Designing a minibinder for a Thermoplasmatales nucleotidyl transferase domain protein

The target is a polymerase nucleotidyl transferase domain-containing protein from unclassified Thermoplasmatales.

Target sequence: MDIFLENDLKRLRYLKNYEKVAESVKAICLKHDSKARVILFGSVLRGNWTGDSDIDLLVILQAPAAKDRITVDVWRKIEAPVEIHFSSEEMFKNWYMKFLDVYSEI

Starting binder sequence: MTPFERFKRIKRRAYRALRELGYSELPRILVDSLVPADEASADADGGDGGEPVEATVRIDDPRKDRLVLVRVVIDPDEDDDAVAQRIVEALQ

The predicted pose of the binder on its target:
Amino acid sequence: MDIFLENDLKRLRYLKNYEKVAESVKAICLKHDSKARVILFGSVLRGNWTGDSDIDLLVILQAPAAKDRITVDVWRKIEAPVEIHFSSEEMFKNWYMKFLDVYSEI
Amino acid sequence: MTPFERFKRIKRRAYRALRELGYSELPRILVDSLVPADEASADADGGDGGEPVEATVRIDDPRKDRLVLVRVVIDPDEDDDAVAQRIVEALQ
């Protein structure tokens, strides 16, 4: 078995199953902030992703102290190529929202 | 260009620079946030690319026993290579 081909195929499977990956990330977030919101955006949602793409997530926290624990848990438990940006509700409304052309709340 | 897209370019440049320095095991560069460097700028209608952005980045370098937290202000006119170099220098 070619391990490089296997790793490429695994990455592609995650990108094709990006919604399931996002749900796994949300489950981690909710462990540390029961009111966390998770918003999927970027190329996987637009359908123009490549093998180099990430699964882009915006995580809106009510408890900013949860950020460190969420980061560690995702990094240890989520094998998929995710990129997570943390936000407050206010920063989402006043800043991040204007850069989201297509997005889906998980 | 959004702050997300610009930071992805900067991150690729940082990884390239690390390879050129001889890192055989690359550190992982994790963004925490990309927010206006001045909070007042968040309300501006023209805040799409004309304002500085502060990137907060967490770097896990396997050669070090500690996580490196880096904050860099990214000016709209600044070269991506210059920003990437500042991130790399934080690991040195």

All structures and effects described here are a model's predictions, plausible but untested by experiment.

Round 1 makes K11→H/L30→E/P36→V in the starting binder, our parent sequence. K11, in the first helix, forms a salt bridge with target E83, while L30 and P36, on the first strand, rest against target W75 and W95. The calculation strongly disfavors the variant. It finds no reliable binding mode, so the loss cannot be traced to particular contacts.

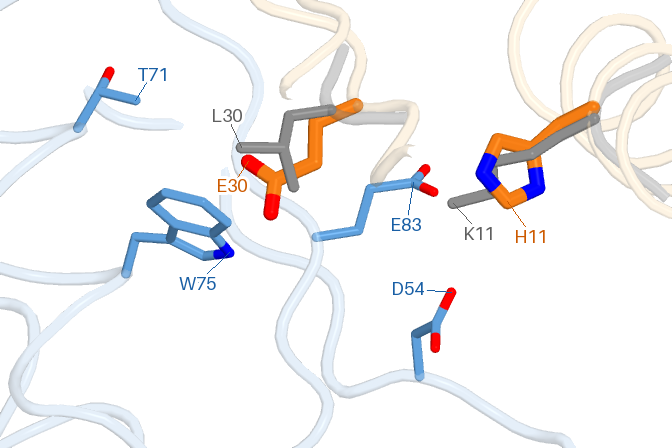
K11→H/L30→E overlaid on the parent pose near target D54, T71, W75 and E83, with old side chains gray, new ones orange and target residues blue. Each close-up shows one of several predicted models, with close polar atoms joined by dashes; the text goes by what most predictions agree on, which may be fewer bonds.

Round 2 tries P36→Y/D48→L/R58→N. P36 lies against target W95, loop residue D48 grazes target F99, and R58, on the second strand, pairs with target D68 and touches T71. Computed binding goes down. Y36 still meets W95, but N58 keeps only T71, and binder V35 leaves target M91 and Y96. Losing the charge pair with D68 probably contributes.

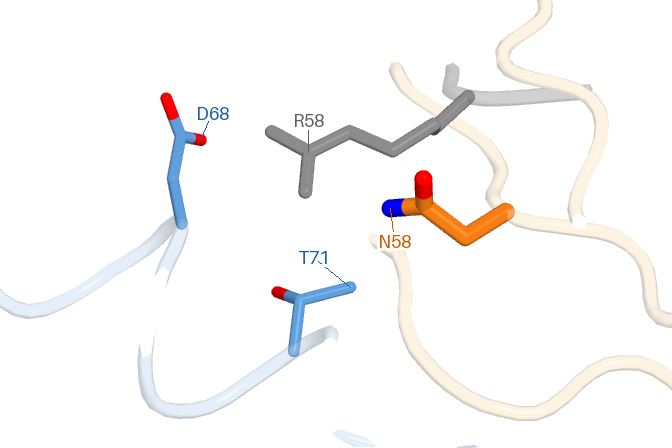
R58→N beside target D68 and T71.

In round 3, R28→A/L34→R/A42→S changes two first-strand residues and a loop. R28 leans on target W75, A42 brushes target N94 and K98, and L34 packs against target H85 while its backbone hydrogen-bonds to W95 and Y96. The variant is expected to be a weaker binder. None of the new residues holds a contact, the binder shifts, and its D32 loses a backbone hydrogen bond to target F86. Arginine may be a poor fit for leucine's largely aromatic surroundings.

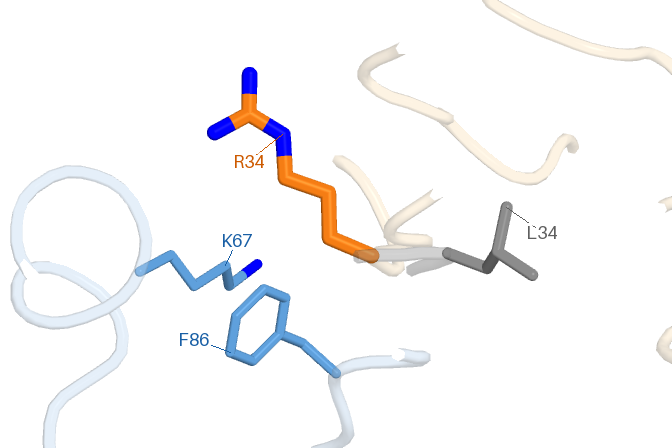
L34→R with target K67 and F86, the old binder overlaid on the new pose.

Round 4 is K8→F/K11→R/R58→E. On the binder's helix, K8 pairs with target D54, D56 and E83, and K11 with E83, while R58 pairs with target D68. These mutations are expected to reduce affinity. R11 preserves its salt bridge, but F8 only skims the acidic patch and E58 barely reaches T71. Removing two positive charges that face carboxylates is the likely cost.

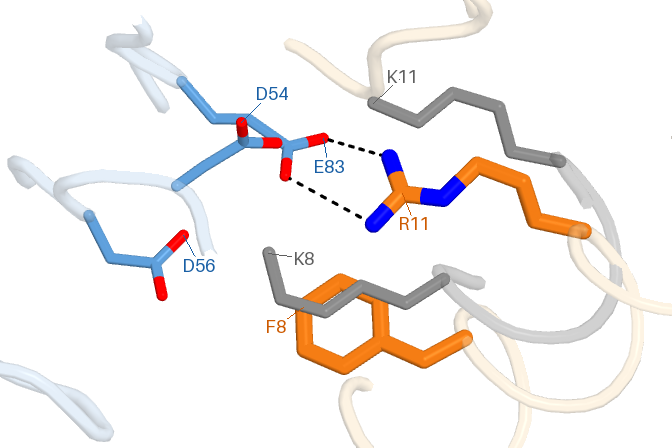
K8→F/K11→R facing target D54, D56 and E83.

Round 5 brings L30→I/L34→Y/A44→N. The binder's leucines sit against target W75 and H85 respectively, and loop residue A44 lightly touches target K98. Computed binding falls sharply. Y34 retains leucine's contacts, but I30 leaves W75, and binder K8 and V31 both lose target E83. Branching near the backbone may suit position 30 poorly, though the contacts hardly explain so large a drop.

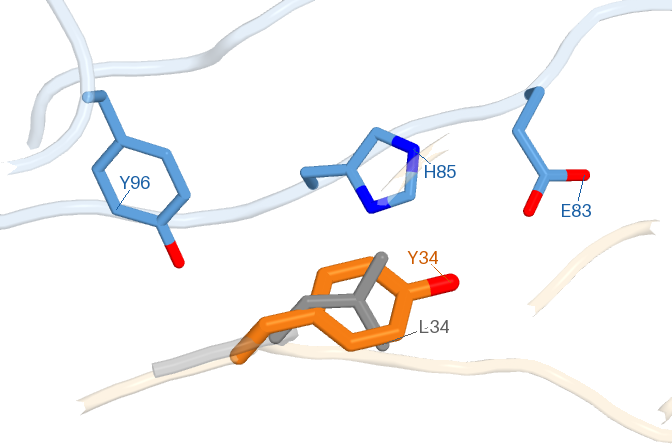
L34→Y among target E83, H85 and Y96.

Round 6 introduces P3→A/D32→F/R58→T. P3, at the start of the helix, touches target W95 and F99, D32 bonds backbone to backbone with target F86, and R58 pairs with target D68. The calculation disfavors the combination. A3 loses both aromatics and T58 the salt bridge. F32 lies against E83 and H85 and bonds to I84 instead of F86, suggesting that the strand has slipped along its partner.

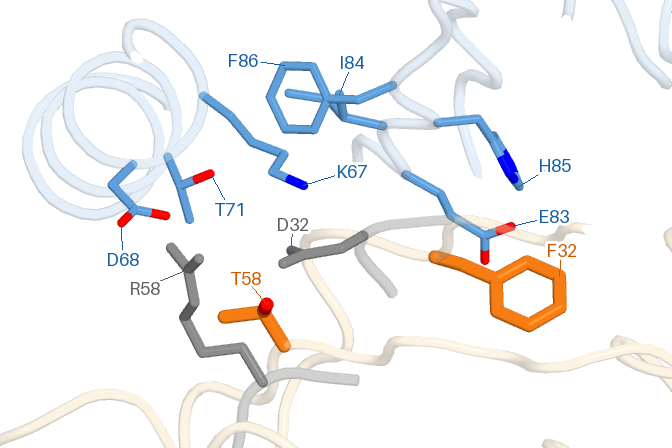
D32→F/R58→T with target K67, D68, T71 and E83 through F86.

Round 7 combines P3→A/V35→L/A44→G. P3 contacts target W95 and F99, V35 on the first strand contacts target M91 and Y96, and A44 grazes target K98. A much weaker binder is expected. A3 makes no lasting contact, yet L35 keeps both partners and G44 gains a backbone hydrogen bond to K98. The lost proline packing and a more flexible loop could matter, but the size of the effect is unexplained.

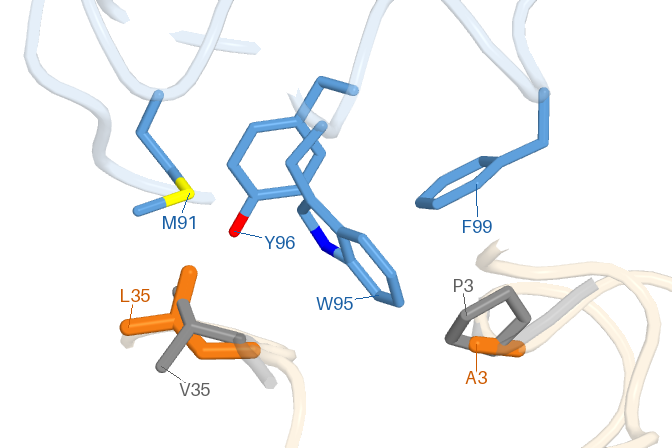
V35→L/P3→A near target M91, W95, Y96 and F99.

Round 8 tests F4→I/V31→A/D48→R. Helix residue F4 sits among target F41, H85, Y96, F99 and L100, V31 on the first strand lies against target E83 and H85, and D48 just reaches target F99. Computed binding is essentially unchanged, so the parent sequence stays. I4 keeps every partner but L100, and A31 takes over the backbone bond to F86 from binder D32. Both sites seem to tolerate smaller side chains, although gains and losses may cancel.

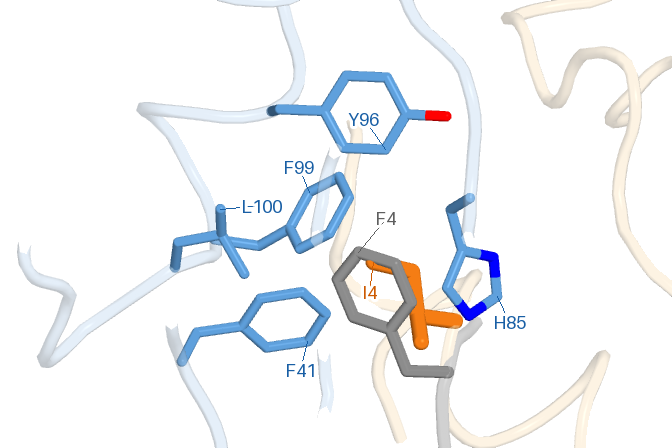
F4→I among target F41, H85, Y96, F99 and L100.

In round 9 the mutations are L34→R/A42→S/R58→K. L34 engages target H85, W95 and Y96, A42 skims target N94 and K98, and R58 pairs with target D68. The set is expected to reduce affinity greatly. The binder moves, R34 ends up near the like-charged target K67, and the backbone bond to F86 disappears. K58 fails to pair with D68, so positive charge alone may not be enough there.

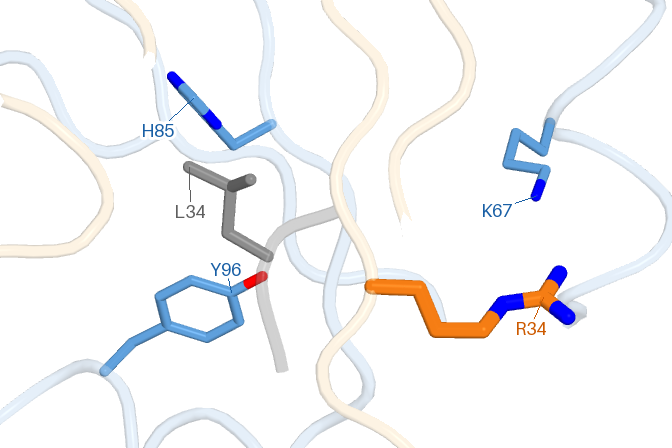
L34→R with target K67, H85 and Y96.

Round 10 makes D32→E/V35→D/A42→E. D32 holds target F86 through its backbone, V35 packs against target M91 and Y96, and A42 is at the fringe near target N94 and K98. The calculation favors this variant, which becomes the parent sequence. E32 keeps the F86 bond and forms a salt bridge with target K67, despite the nearby acid D68. D35 still touches M91 and hydrogen-bonds to Y96 through both side chain and backbone. E42 makes no steady contact, so the two strand mutations are the likelier contributors, with glutamate's extra carbon probably supplying the reach to K67.

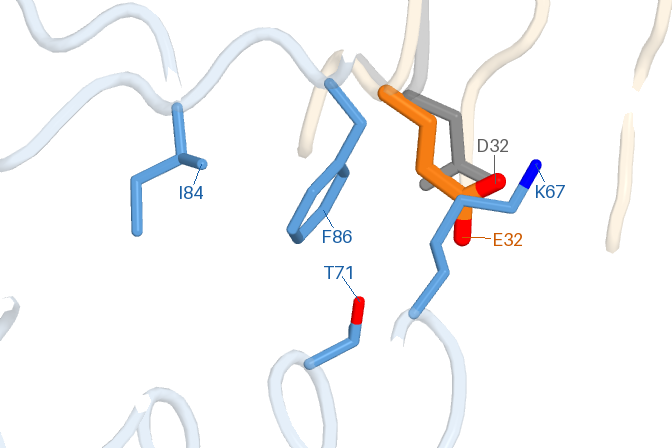
D32→E beside target K67, T71, I84 and F86.

Round 11 applies E32→V/P36→L/V53→Y to this new parent. E32 holds target K67 and F86, P36 lies on target M91 and W95, and V53, on the second strand, also touches W95. Computed binding declines. The binder repositions, with V32 bonding to the backbone of I84 and F86 but giving up K67. Neither L36 nor Y53 stays in contact, perhaps because this arrangement around W95 needs compact residues.

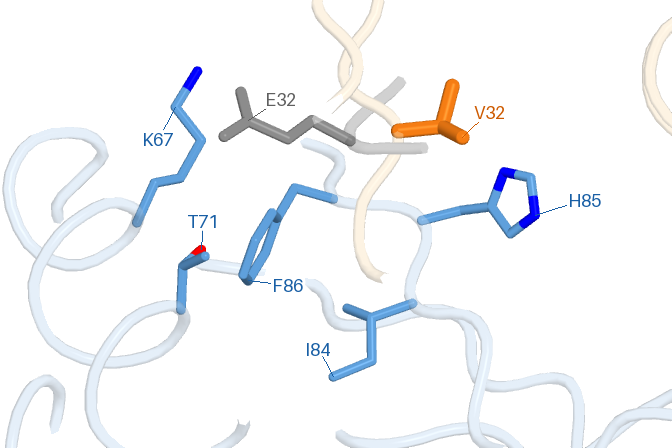
E32→V with target K67, T71, I84, H85 and F86.

Round 12 is K11→A/D35→N/E51→A. In this parent K11 bridges target D54 and E83, D35 engages target M91 and Y96, and loop residue E51 rests on target W95. The result is expected to bind more weakly. Both alanines lose contact, and N35 keeps just its side-chain hydrogen bond to Y96. The missing lysine salt bridges are a plausible cause, so asparagine cannot take all the blame.

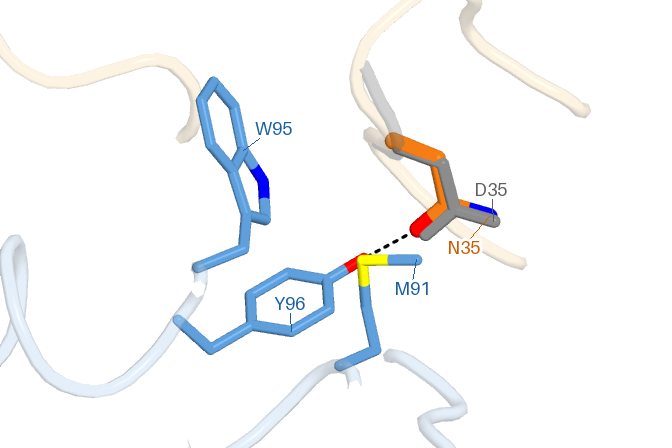
D35→N near target M91, W95 and Y96.

Round 13 tries K11→A/L34→S/R58→H. K11 pairs with target D54 and E83, R58 pairs with target D68, and L34 contacts target H85, W95 and Y96. Computed binding drops steeply. No dependable complex emerges, possibly because three separate anchors change at once.

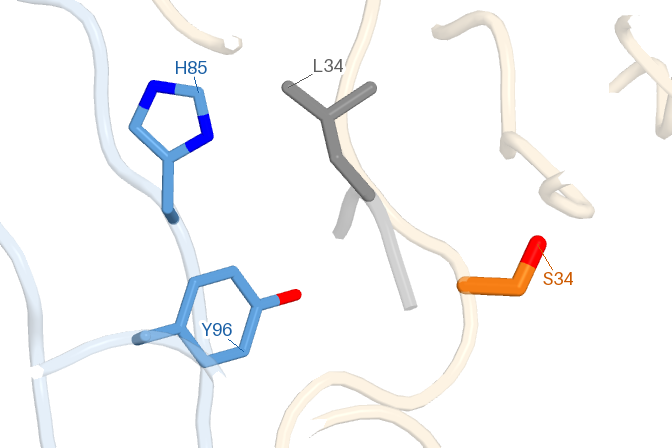
L34→S overlaid on the parent pose beside target H85 and Y96.

Round 14 introduces R28→W/E32→M/D48→E. R28 leans on target W75, E32 holds target K67 and F86, and D48 has no stable partner. The calculation heavily disfavors these mutations. W28 still meets W75, and M32 touches K67 and keeps the F86 bond, but it cannot form a salt bridge. Binder D35 also loses M91 and its backbone bond to Y96. Length without charge appears insufficient at position 32.

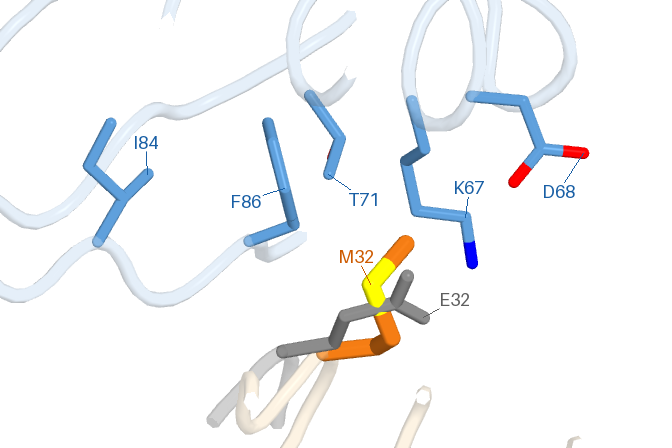
E32→M with target K67, D68, T71, I84 and F86.

Round 15 makes P3→A/V31→I/L34→F. P3 now touches only target F99, V31 lies against target E83 and H85, and L34 contacts target H85, W95 and Y96. Affinity is expected to decrease. A3 keeps F99, I31 trades its packing for a backbone bond to H85, and F34 nestles among W95, Y96 and F99. However, binder K8 loses target D54 and E83 and binder T2 leaves F99, so the bulkier strand may be displacing the helix.

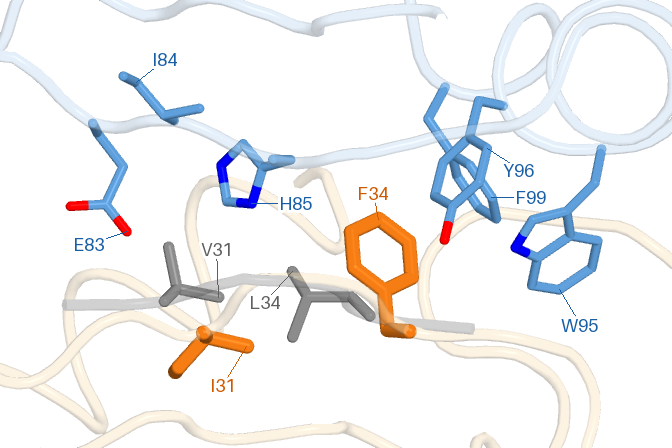
L34→F/V31→I with target E83, I84, H85, W95, Y96 and F99.

Round 16 tests P3→W/V31→Q/L34→N. P3 sits on target F99, V31 and L34 both pack against target H85, and V31 also meets E83. This is expected to be a far weaker binder. The model cannot place it with confidence, so any explanation is tentative, but making both H85 contacts polar may be costly.

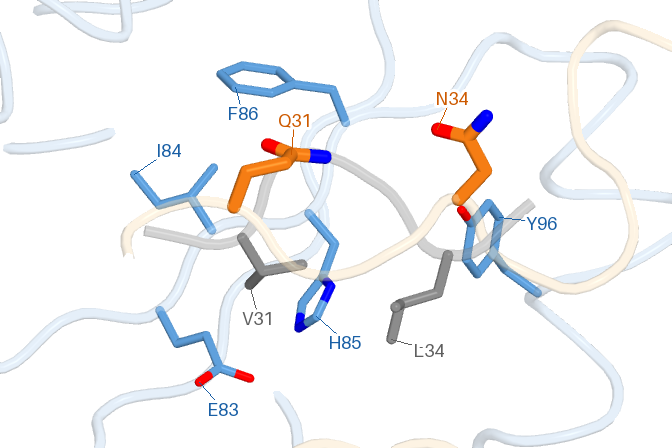
V31→Q/L34→N overlaid on the parent pose near target E83 through F86 and Y96.

Round 17 combines L30→N/V31→A/D48→V. In this parent L30 only grazes target W75, V31 lies against target E83 and H85, and D48 has no steady partner. The mutations are expected to enhance affinity and are kept. N30 packs on W75 and hydrogen-bonds to the backbone of target I84, while the A31 backbone bonds to E83 and H85. Binder R58 and L67 also reach W75, although K8 loses E83 and L34 leaves H85. V48 stays out of contact. Alanine may let the strand settle closer, but it brought no net gain in round 8, so the pairing with N30 or the new parent may matter.

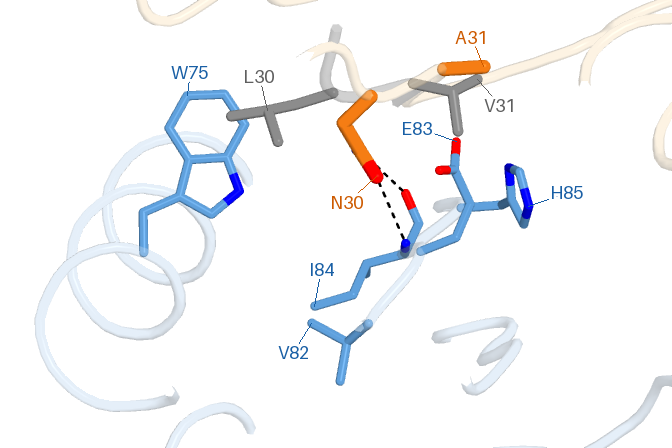
V31→A/L30→N beside target W75 and V82 through H85.

This variant is the best of the run, with a confidently modelled interface and far stronger computed binding than the start. It carries L30→N/V31→A/D32→E/V35→D/A42→E/D48→V.

Final binder sequence: MTPFERFKRIKRRAYRALRELGYSELPRINAESLDPADEASEDADGGVGGEPVEATVRIDDPRKDRLVLVRVVIDPDEDDDAVAQRIVEALQ

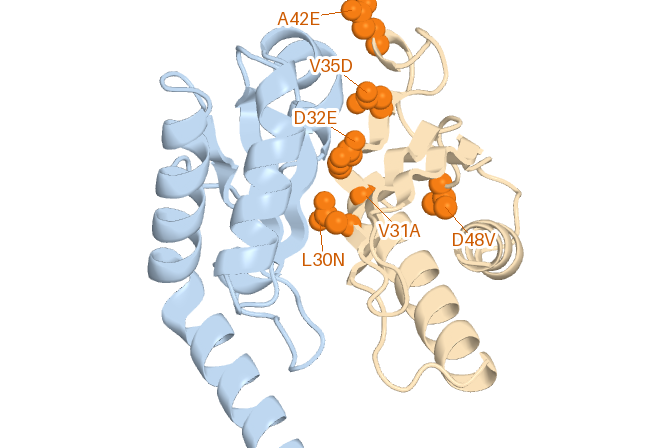
The final complex, with the target pale blue, the binder pale orange and side chains that differ from the start as orange spheres.

The predictions favor a binder strand that hydrogen-bonds along target residues E83 to F86 and continues to W95 and Y96. On that strand they prefer asparagine at 30 for the I84 backbone, a small residue at 31, glutamate at 32 for K67, leucine at 34 and aspartate at 35 for Y96. Around it, they favor lysines at binder positions 8 and 11 for the target's D54, D56 and E83, arginine at 58 for D68, and a hydrophobic residue at 4 for the aromatic pocket. Binder P3, P36 and V53 cover target F99 and W95, while R28, N30, R58, D60 and L67 gather around W75.

The changes to avoid are those that remove the complementary charges, enlarge position 31 or replace L34, since every variant doing so has lower computed binding. Mutations always came in threes, so these preferences are inferences from combinations, and the contacts give little reason to credit the loop changes at 42 and 48.